User: Pseudoazurin, a copper protein that carries electrons, shows a histidine at this site, with several greasy side chains close by. Here are the two chains I'd like to discuss.

Target, pseudoazurin: MYTLKTQTIAALSLVLCAVSANAADIQVKMLDNSATEGLFSFEPSFVKADVNDTIVFIPTNQAHNTSSMLIPSGAQAWKSPYNKEVRVKLEKEGVYLYSCDAHKKMGMVGVVQVGKAVNLEEAKKKVAEESATMAMNKDRFTKAIEKVK

Starting binder, a minibinder of 92 residues: NNDDDTVDSPSASPETRRKRRALMLKILTAKNKVIMLPVDSAEHQEKLADFQSLAADVEASKLKEHTRVYAEAQKTLAEIIAEQKEELRRQQ

Structure prediction before any mutation:
Amino acid sequence: MYTLKTQTIAALSLVLCAVSANAADIQVKMLDNSATEGLFSFEPSFVKADVNDTIVFIPTNQAHNTSSMLIPSGAQAWKSPYNKEVRVKLEKEGVYLYSCDAHKKMGMVGVVQVGKAVNLEEAKKKVAEESATMAMNKDRFTKAIEKVK
Amino acid sequence: NNDDDTVDSPSASPETRRKRRALMLKILTAKNKVIMLPVDSAEHQEKLADFQSLAADVEASKLKEHTRVYAEAQKTLAEIIAEQKEELRRQQ
Repeated sequence: MYTLKTQTIAALSLVLCAVSANAADIQVKMLDNSATEGLFSFEPSFVKADVNDTIVFIPTNQAHNTSSMLIPSGAQAWKSPYNKEVRVKLEKEGVYLYSCDAHKKMGMVGVVQVGKAVNLEEAKKKVAEESATMAMNKDRFTKAIEKVK
Repeated sequence: NNDDDTVDSPSASPETRRKRRALMLKILTAKNKVIMLPVDSAEHQEKLADFQSLAADVEASKLKEHTRVYAEAQKTLAEIIAEQKEELRRQQ
């Protein structure tokens, strides 16, 4: 008697999980000093997301913005004001590279993987090019993109 | 590229790393304070002088990463100031 009702509830839960595909808001802080990422950083520096998720850039410290550096084909480029919370909806699969305009040469950069990394080779080439010109945090960008699967 | 020391070098003591990070933050935030001010304001000149005064601290630190970052900050700051002055001139 109770066993049958329990199994029915479990089956309904599995069906509900299989259908549920809610978009998420993923916070990325813009910081002068991160305990985990270091000086002048996006925290976290690597994000794994799904299509239609939103990155929410949080201006934890002043004098930071976010600008797209490389995006998958068909995605929308962005360049944000400084000192503002910024929402970026991730509408295309692939690797997104971004930076703070004022601090790119200081290694203030980040990587988002949305679904399949369809443009990974192009993104790795861009990471290598940009990293070669940085005055500090030179390994940060490479370490972030190495997390892409 | 400096292959000797960075602000976060694990071979440095925690106290040394903290001091190195503090000077690095001073360099970067002093630059930020200059670029966020109108180029023709009194406050701009004051913050530019504050940034320039860090040269002595950078030399005293003897860390190649400080020197490299300060040099890059000087270069980019000069470029930004030149652009801001040209923009102001065009508006007059």

How does the starting design sit around that histidine?

Model: The histidine is the target's H103, and the binder's N32, in helix 1, hydrogen-bonds to it while packing on the target's A63. Around that polar contact the interface is mostly greasy. From helix 1, L28 packs on the target's F40 and M106, M24 on L39 and M136, and L25 on D32, N33, L39 and F40. From helix 3, V69 packs on M106, A135 and M136, while E72 lies against K105, M106 and A135. All of this, structures and outcomes alike, comes from a structure prediction model, and no experiment has tested it.

User: Start with L28, in the middle of helix 1. What does L28F do?

Model: Computed binding goes down, so L28 stays. The contacts don't show why: F28 still packs on the target's F40 and M106, just as L28 does. Perhaps the bulkier ring fits less comfortably in the same place, but that is only an inference. Keeping the same neighbours does not guarantee an equally good fit.

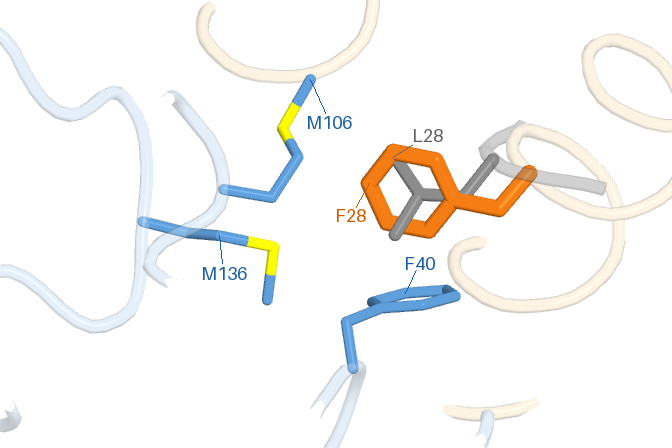
Close-up of L28F, with the old side chain in gray, the new one in orange and the target's F40, M106 and M136 in blue. Only one of the repeated predictions is pictured each time, with dashes for its possible hydrogen bonds; a bond that most other predictions lack is treated as absent in the text.

User: Now a pair: T29V in helix 1 and E72H in helix 3. How does that design fare?

Model: It comes out worse in the predictions, and neither mutation is kept. T29 only grazes the target's D32 and F40, and V29 keeps just the light touch on D32. At the other position, E72 packs on K105, M106 and A135, whereas H72 loses A135. Giving up an acidic side chain beside the basic K105 may hurt, though the two mutations came together and the blame can't be divided.

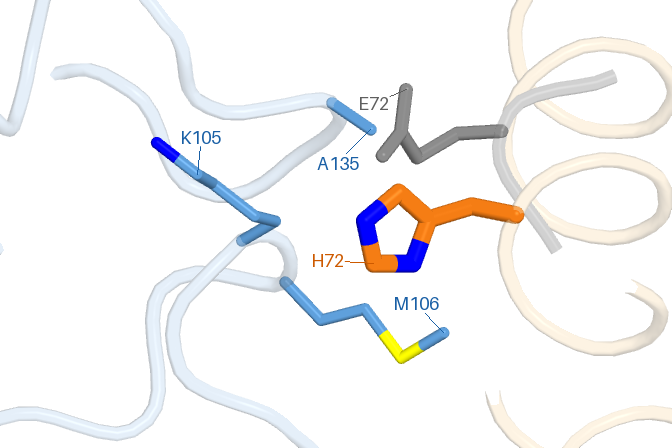
Close-up of E72H beside the target's K105, M106 and A135.

User: V69 sits in helix 3, facing the target. What about V69L, which adds so little?

Model: That small addition brings a sharp fall in computed binding, and V69 is retained. V69 packs on the target's M106, A135 and M136. With L69, the model no longer settles on a trustworthy placement, so there are no new contacts to interpret. One plausible reading is that this spot is tight and has little room for a larger side chain.

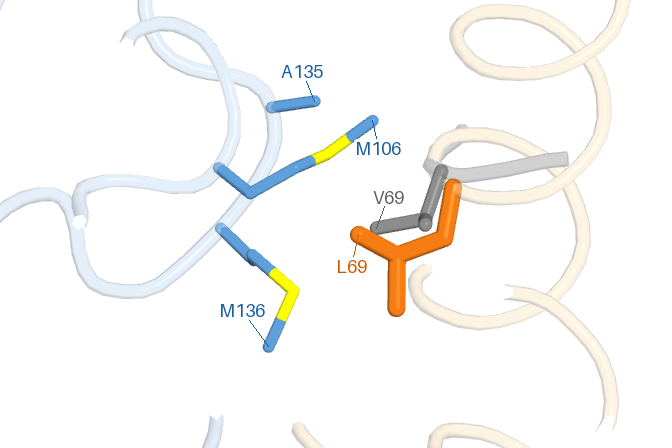
V69L laid onto the earlier design's pose, with the target's M106, A135 and M136.

User: Take L25V in helix 1 together with E72I in helix 3. Both new side chains are greasy.

Model: Even so, predicted binding drops, and the working design is unchanged. L25 packs on the target's D32, N33, L39 and F40, while V25 merely brushes L39. I72 keeps M106 but loses K105 and A135, and the binder's E65 also lets go of M136. The shorter valine probably reaches less of the target, but this pair can't show which mutation costs more.

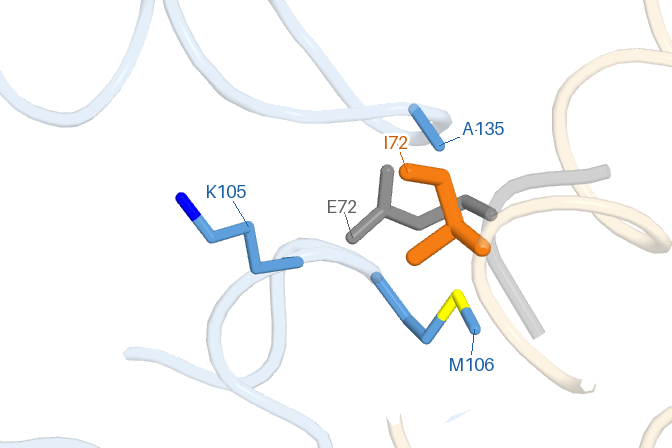
Close-up of E72I, with the target's K105, M106 and A135.

User: R21 is near the start of helix 1. Does R21H matter?

Model: Hardly: computed binding stays about level, and R21 remains in the working design. R21 packs on the target's L39, and so does H21. Contact with L39 seems to be what counts here, which would explain why a different polar side chain can stand in for arginine.

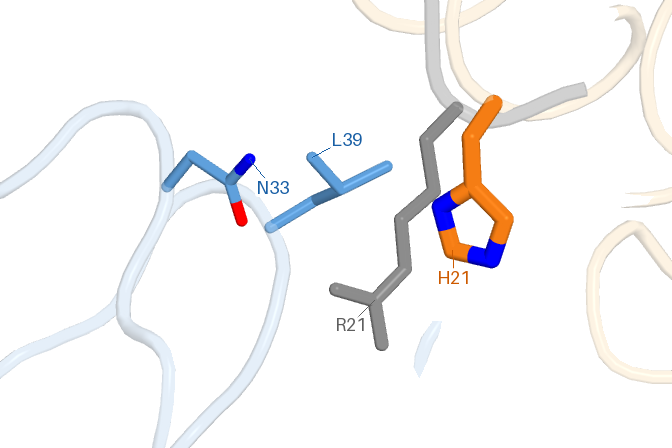
Close-up of R21H near the target's N33 and L39.

User: Back to helix 3, with E72K alone. That reverses the charge.

Model: The result is a steep decline in computed binding, and E72 stays. E72 lies against the target's K105, M106 and A135, but the model can't place K72 with any confidence. Like charges repel, so a lysine facing K105 is a reasonable suspect. Here the mutation was made alone, so the loss does belong to position 72.

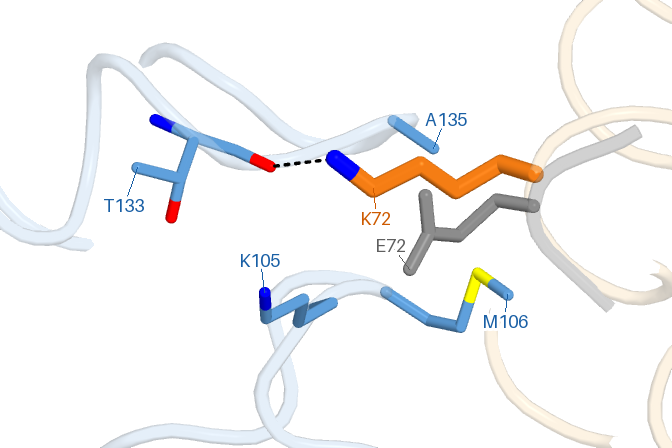
Close-up of E72K, with the target's K105, M106, T133 and A135.

User: What if position 72 loses its charge and most of its bulk? Pair E72A with T76V, one turn further along helix 3.

Model: Computed binding goes up, and both mutations are carried forward. A72 only skims the target's M106 and A135, so it makes less contact than E72 did. V76 packs on A102, where T76 had no lasting contact, while V69 loses its hold on M106. The new greasy contact may outweigh what was given up, but the pair doesn't reveal each mutation's share. It does show that the acid at position 72 is not essential, at least with V76 present.

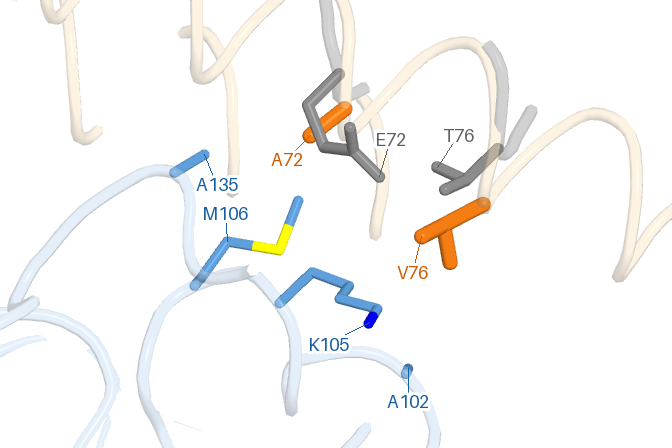
Close-up of E72A and T76V, with the target's A102, K105, M106 and A135.

User: On that new working design, what happens with L25P in helix 1?

Model: Predicted binding falls a long way, and L25 is kept. In the working design L25 packs on the target's D32; P25 has no lasting contact at all. The whole binder shifts, and M36 loses its packing on A63. Proline disrupts the regular hydrogen bonding of a helix, which probably explains why the damage spreads beyond one side chain.

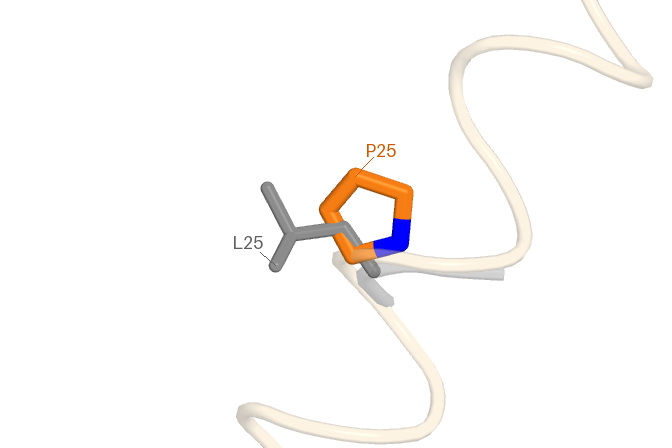
Close-up of L25P, the old binder laid onto the new pose, with no target residue near enough to be drawn.

User: Does proline do any better nearer the end of the helix, as R21P?

Model: No, the modelled loss is again large, and R21 stays. R21 hydrogen-bonds to the target's N33 and packs on L39, and P21 keeps neither. Proline has no long polar side chain to replace those contacts, which is probably part of the cost. Histidine was tolerated here, so the position accepts some change, but not this one.

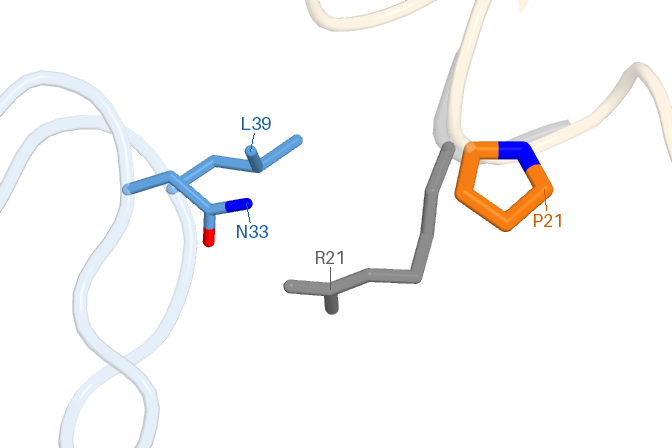
Close-up of R21P, with the target's N33 and L39.

User: Two more positions in helix 3: A73Q and I80F, made together.

Model: Together they bring computed binding down severely, and neither is adopted. The originals do little at the interface: A73 lightly touches the target's M106, and I80 does the same to A102. With both replaced, neither new side chain gets a reliable position. Two larger side chains may crowd the edge of the contact, but nothing here separates one from the other.

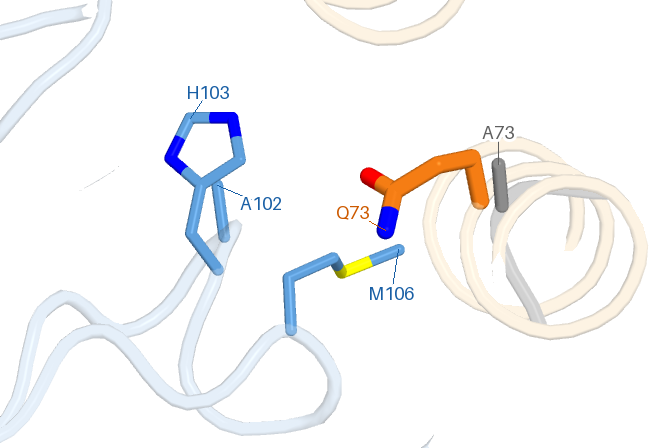
A73Q laid onto the earlier design's pose, with the target's A102, H103 and M106.

User: How about tyrosines in helix 1, with L25Y and M36Y in one design?

Model: That design fares far worse in the predictions, so L25 and M36 remain. L25 packs on the target's D32, and M36 on A63 and N83. Neither tyrosine is placed with confidence, so how they would meet the target is unknown. Their size may be the problem, though the pair leaves open whether one or both are at fault.

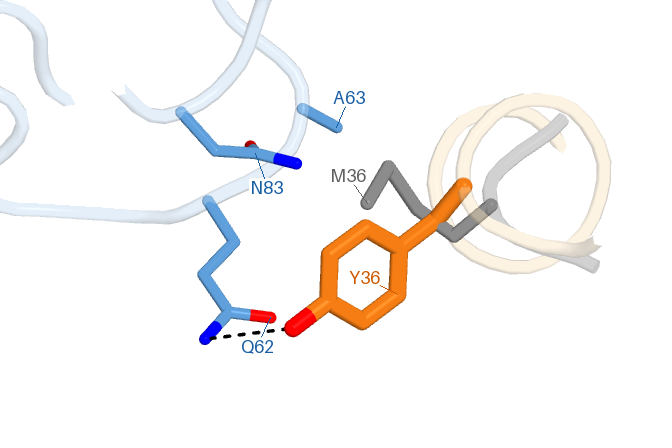
Close-up of M36Y, with the target's Q62, A63 and N83.

User: The target's D32 is acidic. Would a basic side chain, L25R, suit it?

Model: Not according to the model: computed binding plunges, and the leucine stays. L25 packs on D32, but R25 ends up without a dependable position, so no salt bridge can be claimed. Placing a charged side chain where a greasy one sat may cost more than any attraction to D32 returns. An opposite charge nearby is a hint, not a promise.

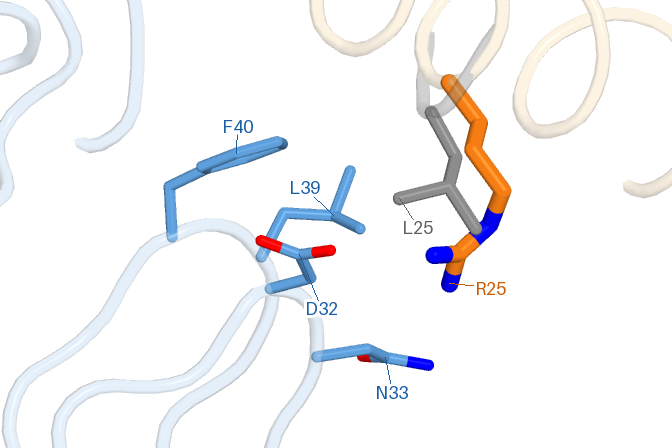
Close-up of L25R, with the target's D32, N33, L39 and F40.

User: Now K31, also in helix 1, next to N32. What does K31F do?

Model: It raises computed binding by a large margin, and F31 joins the working design. K31 hydrogen-bonds to the target's H103 and to the backbone of A102. F31 gives up both bonds and packs on H103 instead. An aromatic ring against the histidine's ring may suit this spot better than a charged chain. As a single mutation, it earns the credit itself.

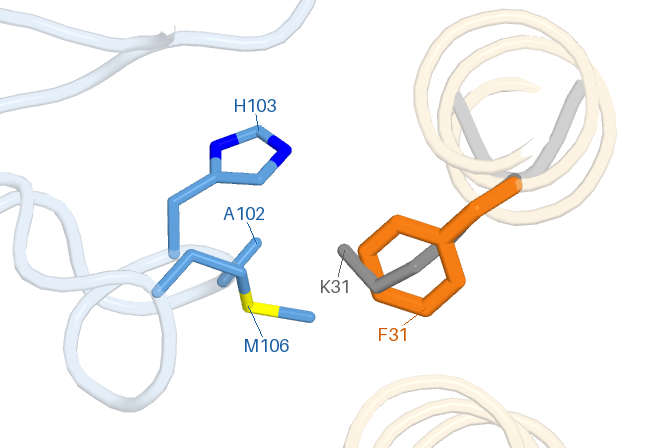
Close-up of K31F, with the target's A102, H103 and M106.

User: Y70 is in helix 3, next to V69. What does Y70F change?

Model: Almost nothing: predicted binding is about the same, and Y70 is kept. Neither Y70 nor F70 has a lasting contact with the target. The mutation removes only a hydroxyl group, which seems to matter little away from the interface.

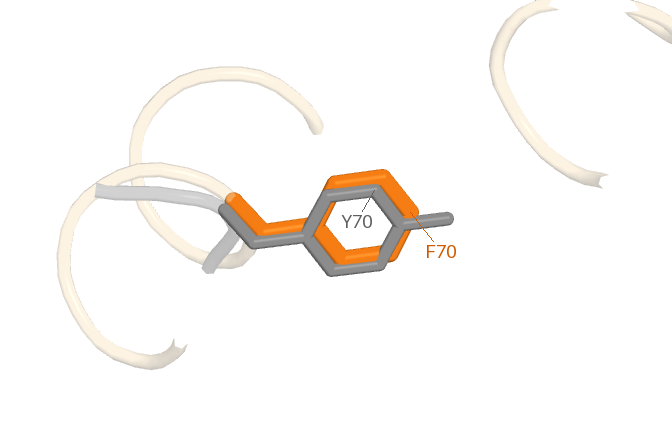
Close-up of Y70F, with no target residue near enough to be drawn.

User: And E65P, earlier in helix 3?

Model: Computed binding collapses, so E65 stays. E65 packs on the target's M136, while P65 has only a faint touch on A135. As with the other prolines, a disturbed helix is the likely cause, along with the lost contact.

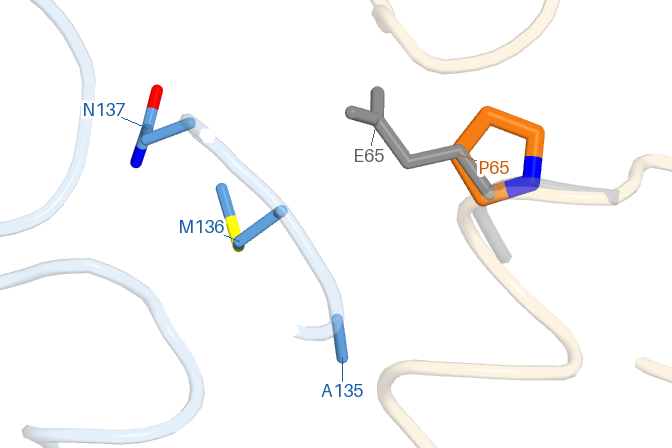
Close-up of E65P, with the target's A135, M136 and N137.

User: L23 is in helix 1, between A22 and M24. Does L23F have any effect?

Model: Yes, computed binding goes up, and F23 is carried forward. The contacts don't explain it. Neither L23 nor F23 holds on to the target, and the one recorded change is a loss, with R68 no longer packing on A135. The benefit may come from within the binder, but that is a guess.

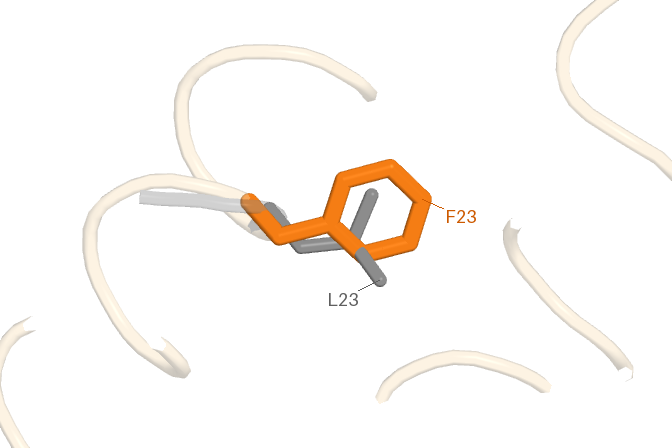
Close-up of L23F, with no target residue near enough to be drawn.

User: If an aromatic ring can sit at position 31, how about a larger one, F31W?

Model: The larger ring lowers computed binding, and F31 stays. W31 still packs on the target's H103 and adds F40 and M106. Around it, V69 gains M106, while L28 trades M106 for M136. So there is more contact but a poorer prediction, perhaps because tryptophan is too bulky for this spot.

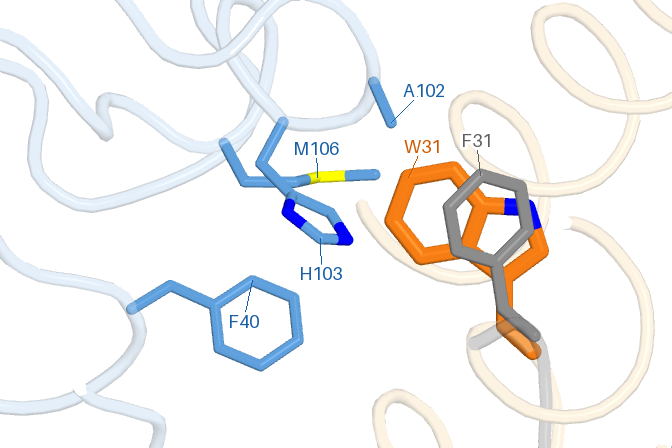
Close-up of F31W, with the target's F40, A102, H103 and M106.

User: One more pair, on opposite helices: R21N in helix 1 and A72I in helix 3.

Model: This pair takes computed binding down, and both positions keep what they had. R21 packs on the target's L39, but the shorter N21 just grazes it. I72 does gain firm packing on K105 and A135, where A72 has only light touches, and L28 gains M136. Lost reach at position 21 may be part of the cost, though the two effects can't be separated.

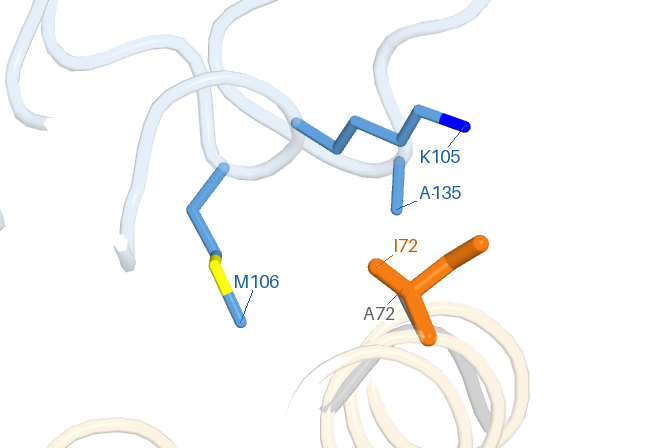
Close-up of A72I, with the target's K105, M106 and A135.

User: Which design stands at the end?

Model: The best is the working design with L23F, K31F, E72A and T76V, and its computed binding is far above that of the start. The model is confident in its interface.

Final binder: NNDDDTVDSPSASPETRRKRRAFMLKILTAFNKVIMLPVDSAEHQEKLADFQSLAADVEASKLKEHTRVYAAAQKVLAEIIAEQKEELRRQQ

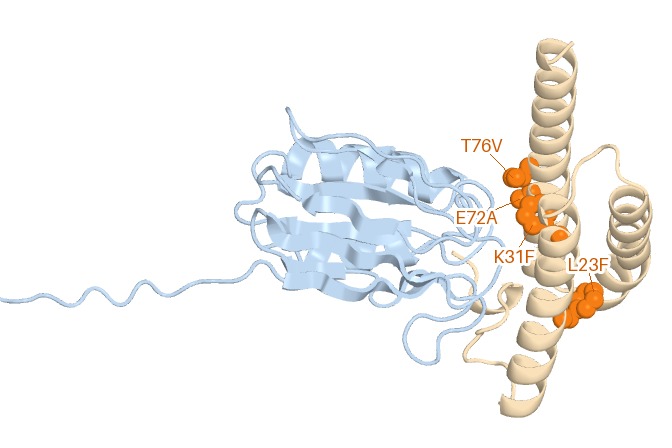
The whole final complex, with the target in pale blue, the binder in pale orange and the side chains that differ from the start as orange spheres.

User: So what does this target want from a binder?

Model: The predictions favor a mostly greasy helix 1 with a few well-placed polar groups. At position 31, facing the target's H103, they favor phenylalanine over both lysine and tryptophan. Next to it, N32 hydrogen-bonds to H103 and packs on A63; it was never varied, so it is worth keeping but untested.

Leucine is the best side chain tried at positions 25 and 28, where it meets F40 and, from position 28, M106. At position 25, arginine and proline each do great harm alone, while valine and tyrosine were tried only in losing pairs. M24, on L39 and M136, was not varied, and M36, on A63, changed only alongside L25. Position 21 needs a side chain that reaches L39: arginine and histidine do about equally well, and proline fails.

On helix 3, V69 fits against A135 and M136, and even leucine is too much. E65 packs on M136 and should not become proline. Position 72, near K105, seems to favor something small: alanine came in with a winning pair, lysine alone failed badly, and histidine and isoleucine appeared only in losing pairs. Valine at position 76 shares alanine's credit, and its packing on A102 is not among the main contacts of the final design.

Avoid proline within these helices, avoid a positive charge at position 72, and don't assume that a bigger side chain or more contacts means better binding. Remember L23F too: a mutation can help in the predictions without touching the target, for reasons the contacts don't show.